# Mutating a minibinder against a bacterial acyl-CoA thioester hydrolase

The binder covers an exposed strand edge and a neighbouring helix on a bacterial acyl-CoA thioester hydrolase. This surface offers backbone hydrogen bonds, hydrophobic side chains and an acidic patch.

Target: MHTLPIQLRFNDIDTMGHVNNAVIMEFFDLGKARFFHECGFDTDMEDFTVMVVHVEVDFRGQIHLYDNVSVETAVERVGNKSLHLFQRVVKADGTLCAECRTVMSGYSRSAGTSAAIPDAVRALLTA

Starting binder: DDDDDDYDDDALPELFFEVSLKFRDYSFSFTFHYRHDGNTYTVKFHASGNPLFTSFFYRAFKRALRRFTEFLDRLN

The predicted pose of the binder on its target:
Amino acid sequence: MHTLPIQLRFNDIDTMGHVNNAVIMEFFDLGKARFFHECGFDTDMEDFTVMVVHVEVDFRGQIHLYDNVSVETAVERVGNKSLHLFQRVVKADGTLCAECRTVMSGYSRSAGTSAAIPDAVRALLTA
Amino acid sequence: DDDDDDYDDDALPELFFEVSLKFRDYSFSFTFHYRHDGNTYTVKFHASGNPLFTSFFYRAFKRALRRFTEFLDRLN
Repeated sequence: MHTLPIQLRFNDIDTMGHVNNAVIMEFFDLGKARFFHECGFDTDMEDFTVMVVHVEVDFRGQIHLYDNVSVETAVERVGNKSLHLFQRVVKADGTLCAECRTVMSGYSRSAGTSAAIPDAVRALLTA
Repeated sequence: DDDDDDYDDDALPELFFEVSLKFRDYSFSFTFHYRHDGNTYTVKFHASGNPLFTSFFYRAFKRALRRFTEFLDRLN
């Protein structure tokens, strides 16, 4: 699995003393973006990109300011037009904080519609 | 994993909250299922139609999640 260490910020902590679950969603999105970048899938510079169409999140544990946390990202499968991802937010001690399953649809900017995942992109995501 | 407390399943959510919208060829729904076992929260988002608009609905989902979380915190 791809792993991204997260730099927690003071403002990530709510008045209840832990990271707000909406902020945890931003960790998952950053994990996706970093994974795509590191595998060579350039979502900003190409006509083809992927868009979130489905998310399921289980929040299992709280995160506090001085915790060391990471986002783990894996490809579960690549369909014709769909990309299926599994992610976790974990503490350095192995504590599971959240799990996320995401479905993303391929999209062509020039066509303005959903698009099949190109073979070149499929190869990058499954290398 | 330990089945001593196996009654804690999907059949008995303490809180269920769902929002859905259809407009022309677009639809989305998001659902908040709160379960009373270990403060575990399950949330779902689904959208259909042109994927360009799913990013807009996904941002709306994240905003709703923040309010839902704030609501749950006040119950404690």

The binder's third strand pairs with target V53 to F59, while its helix lies across target N21 to D29. All structures and effects here come from prediction, and real binding may differ. Mutations always refer to the binder, and each variant is built on and compared with the running best.

## V43M/A47F

V43M/A47F is predicted to bind more weakly. Originally, binder V43 packs against target V57 and F59, and binder A47 pairs with the backbone of target V53. The variant cannot be placed reliably, so crowding along the strand is only a possibility.

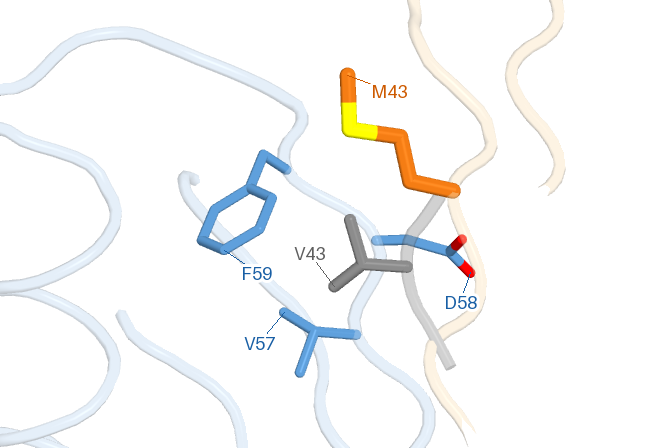
V43M on the earlier pose beside target V57, D58 and F59, with the old side chain gray, the new one orange and target residues blue. The close-ups each come from a single predicted structure, whose polar contacts are dashed; the discussion ignores those that don't recur across predictions.

## V43A/T69Q

With V43A/T69Q, predicted affinity increases greatly. Binder A43 gives up the valine's packing but keeps its backbone bond to target V57. On the helix, T69 rests against target N21, whereas the longer Q69 hydrogen-bonds to it and reaches target N20. Binder Y41 also gains contact with that N21. Amide pairing, a closer strand fit or both may help. This becomes the running best.

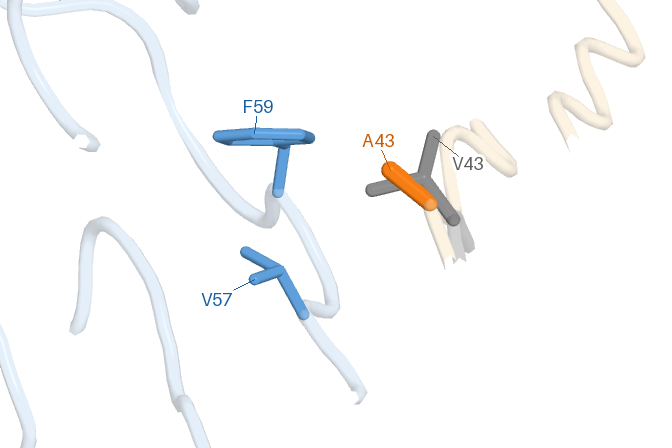
V43A beside target V57 and F59.

## A47M/K62F

A47M/K62F decreases predicted affinity. Binder M47 preserves the backbone pairing with target V53. Binder F62 lies against target M25 and E26 but cannot make the lysine's salt bridges to target E26 and D29, a plausible cost. Binder L52 also loses contact with target Y107.

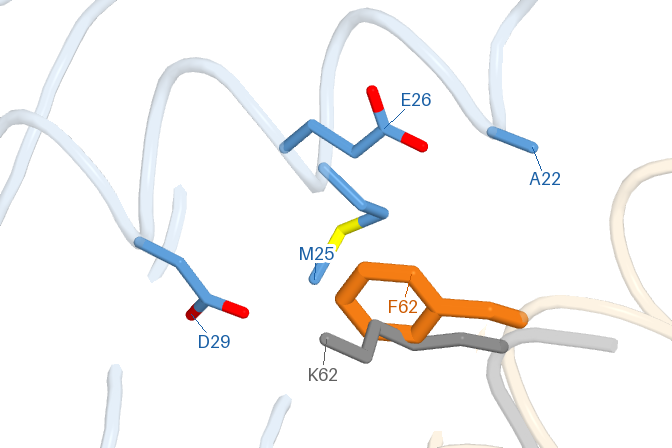
K62F with target A22, M25, E26 and D29.

## F61R/K62M

The F61R/K62M variant is predicted to bind far more weakly, and its placement is uncertain. Binder F61 previously only grazes target V55. Arginine there may put charge in a hydrophobic setting, while methionine removes the charge binder K62 offers the acidic patch.

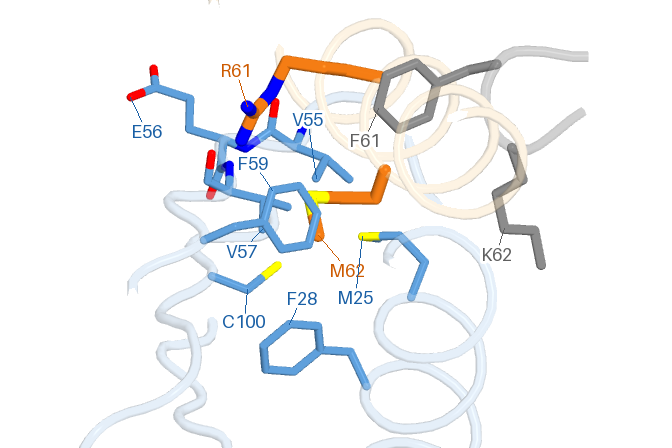
F61R/K62M on the earlier pose near target M25, F28, V55, V57 and F59.

## A43Y/Y58K/Q69N

Predicted affinity drops sharply with A43Y/Y58K/Q69N, and no dependable complex emerges. Binder Y58 normally packs against target M25, V52 and V55 and hydrogen-bonds to target D29, a dual role lysine probably fills poorly. Added bulk at binder 43 and a shorter amide at 69 could also contribute.

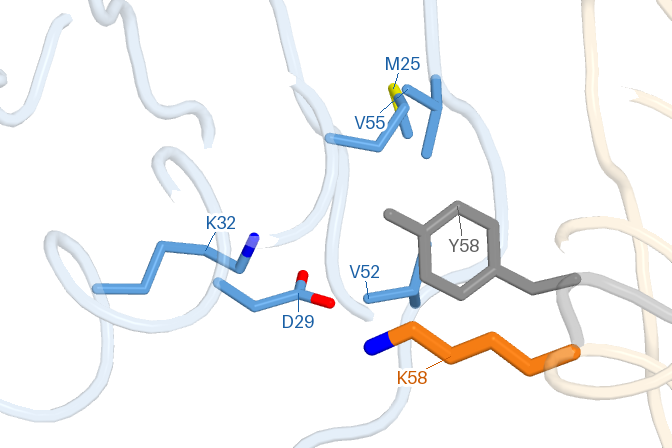
Y58K among target M25, D29, K32, V52 and V55.

## T42S/A43G

T42S/A43G leaves predicted affinity about the same. Binder S42 touches target D58 as threonine does, and binder G43 keeps the backbone bond to target V57. The lost methyl groups appear dispensable here, but the running best stays.

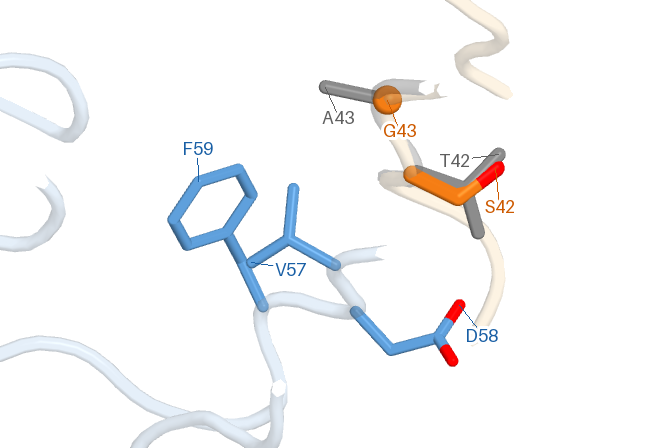
T42S/A43G alongside target V57, D58 and F59.

## D5V/K44T/L52K

Predicted binding is essentially unchanged by D5V/K44T/L52K. Binder position 5 has no lasting target contact either way. Binder T44 only brushes target E56, against which the lysine packs, while binder K52 retains the leucine's contact with target Y107, presumably through its aliphatic stem. None is carried forward.

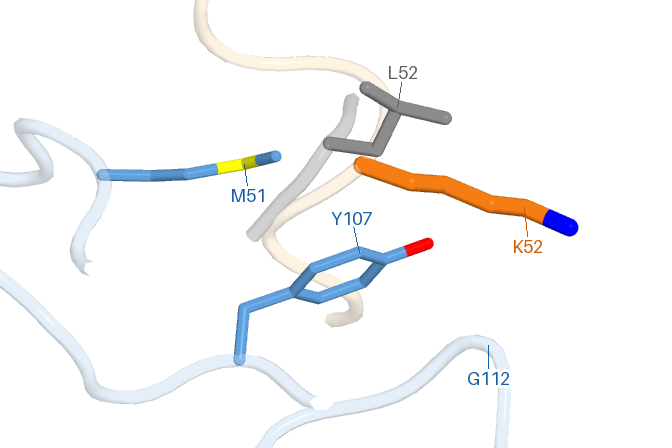
L52K near target M51, Y107 and G112.

## A47V/T54Y

A47V/T54Y is predicted to bind more tightly. Binder V47 adds side-chain packing to its backbone bond with target V53. Binder Y54 keeps the threonine's contact with that valine and extends to target M51. Covering this hydrophobic patch seems to outweigh losses elsewhere, including binder N50's hydrogen bond to target G112. Both mutations join the running best.

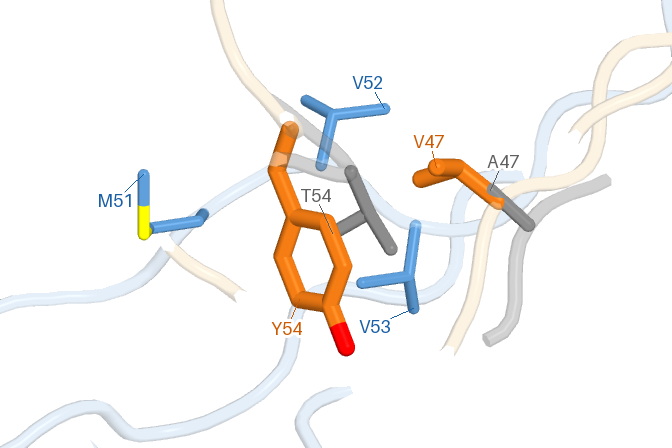
A47V/T54Y with target M51, V52 and V53.

## T31E/S55D/E70D

For T31E/S55D/E70D, predicted affinity increases. Binder position 31 makes no stable target contact, and position 55 still just skims target M51. Binder D70, however, hydrogen-bonds to target N20, which the longer glutamate hardly reaches. Binder Y41 gains a hydrogen bond to target N21, while binder T42 loses one to target D58. The bonds to the asparagines may explain the gain, though no mutation is isolated. All three are kept.

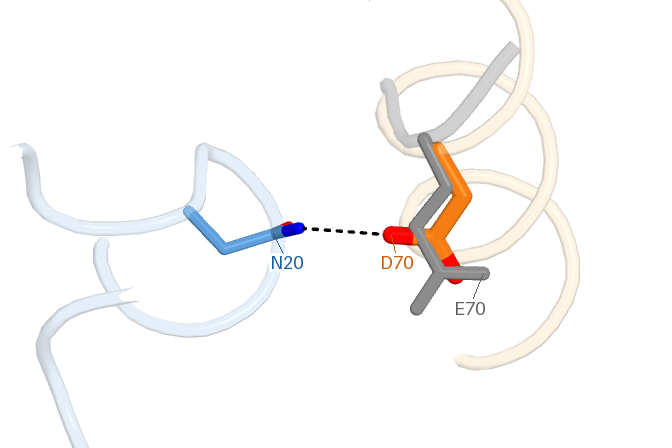
E70D beside target N20.

## H46D/V47A/D73E

H46D/V47A/D73E brings a large decrease in predicted affinity, with no trustworthy pose. The mutations replace binder H46, which hydrogen-bonds to target H54, and trim the valine covering target V53. Binder D73 touches target M16 near the like-charged D14, and glutamate retains that potentially repulsive charge.

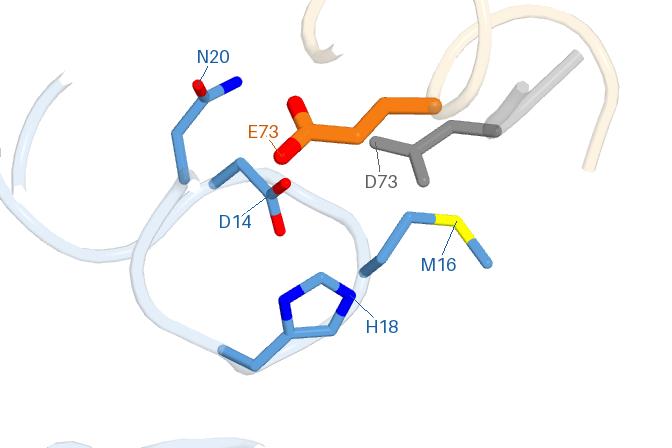
D73E on the earlier pose near target D14, M16, H18 and N20.

## S27V/T42S/H46D

S27V/T42S/H46D is predicted to bind much more weakly and has no clear placement. Binder S27 has no regular target contact, and T42S is tolerated in an earlier background. Suspicion therefore falls on H46D, shared with the previous variant: aspartate may substitute poorly opposite target H54.

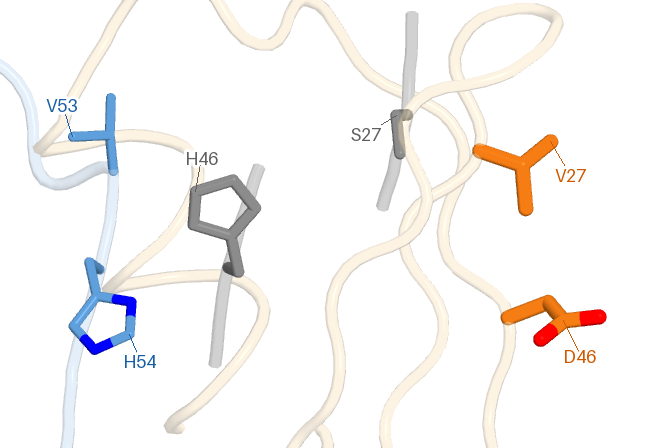
S27V/H46D on the earlier pose, with target V53 and H54.

## H33T/K44T

With H33T/K44T, predicted affinity decreases steeply and the binding mode is unresolved. Binder H33 makes no consistent target contact, whereas binder K44 lies against target E56. Threonine is shorter and uncharged, but its earlier tolerance suggests that any cost depends on the surrounding sequence.

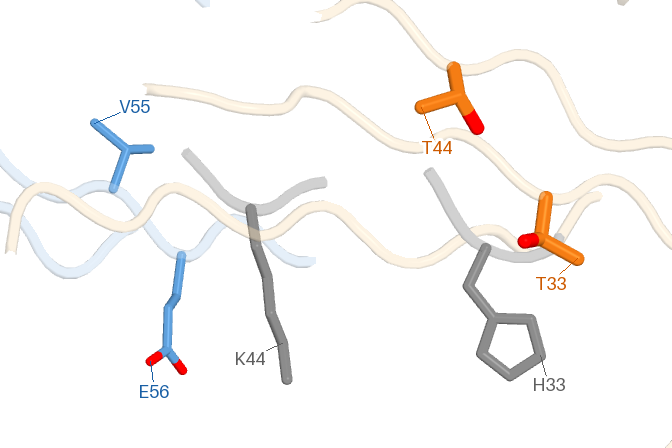
H33T/K44T on the earlier pose, with target V55 and E56.

## L52H/R66H

L52H/R66H makes little difference to predicted affinity. Binder position 52 loses an already faint contact with target Y107. Binder H66 keeps the arginine's contact with target N20 and adds target A22, so arginine seems inessential. The running best is unchanged.

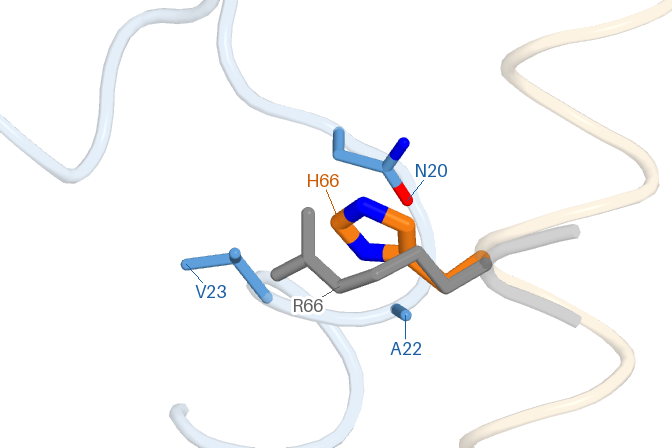
R66H near target N20, A22 and V23.

## L12D/T42S/K44T

Much weaker binding is predicted for L12D/T42S/K44T, whose position on the target is doubtful. Binder L12 has no persistent target contact, while binder T42 and K44 pack against target D58 and E56. Shortening both may loosen the strand's fit.

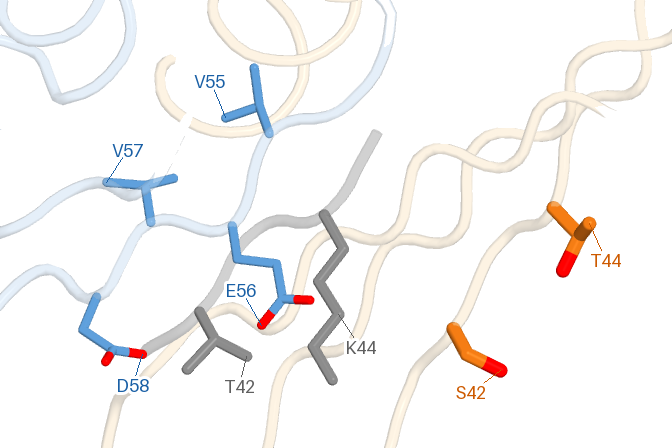
T42S/K44T on the earlier pose beside target V55, E56, V57 and D58.

## K44T/N76Q

K44T/N76Q greatly decreases predicted affinity. Binder T44 loses the lysine's contact with target E56, and the terminal Q76 gains only a glancing touch on target M16. Hydrogen bonds from binder Y41 to target N21 and binder H46 to target H54 disappear. K44T is the common suspect in the large losses where it appears, although it is never tested alone.

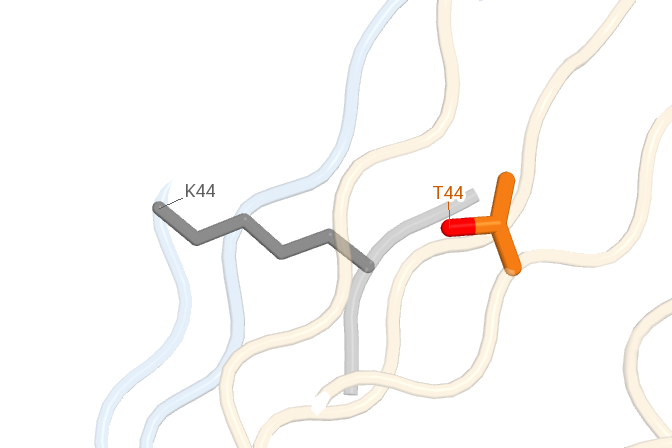
K44T, with the old binder laid onto the new pose and no target residue close enough to draw.

## Y41H/R66Y

The Y41H/R66Y variant is predicted to bind more weakly. Binder H41 keeps the backbone bond and packing with target F59 but loses the tyrosine's hold on target N21, perhaps because it is shorter. Binder Y66 touches target N20 and A22, as histidine does there. Hydrogen bonds from binder D70 to target N20 and binder H46 to target H54 are also lost.

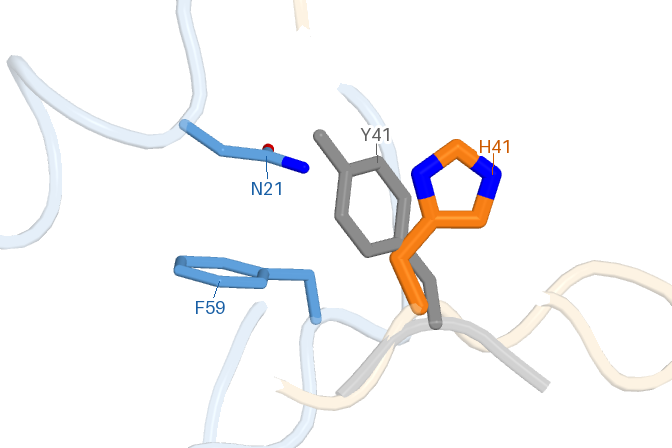
Y41H with target N21 and F59.

## The final design

The overall best carries T31E/V43A/A47V/T54Y/S55D/T69Q/E70D. It is predicted to bind far more tightly than the starting binder, with a confidently modelled interface.

Final binder: DDDDDDYDDDALPELFFEVSLKFRDYSFSFEFHYRHDGNTYTAKFHVSGNPLFYDFFYRAFKRALRRFQDFLDRLN

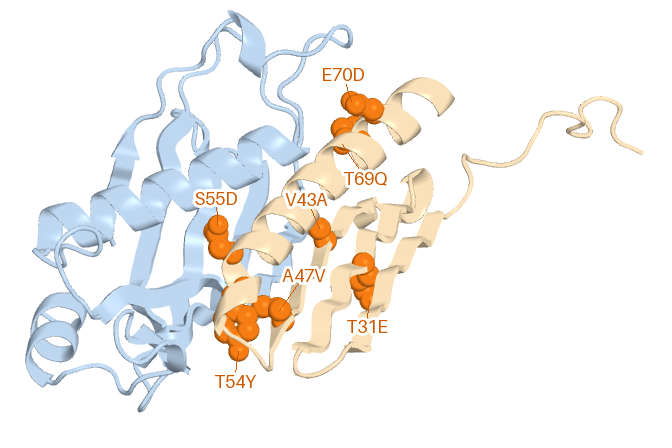
The final complex, with the target pale blue, the binder pale orange and side chains that differ from the start as orange spheres.

## What this target wants

The predictions favor a binder strand paired with target V53 to F59 through the backbone of binder positions 41, 43, 45 and 47. Preferred side chains are tyrosine at 41, a small residue at 43, lysine at 44, histidine at 46 and valine at 47. Binder F45, never varied, packs along target V52 to V55.

On the helix, the predictions favor binder Y54 over target M51 and V53, binder Y58 and K62 at the acidic patch, and polar binder Q69 and D70 against target N21 and N20. Binder positions 52 and 66 appear more permissive.

Changes to avoid include bulky residues at binder 43 or 47, aspartate at 46, threonine at 44 in the final background, and loss of the positive charge at 62. Because every variant combines mutations, these preferences remain inferences.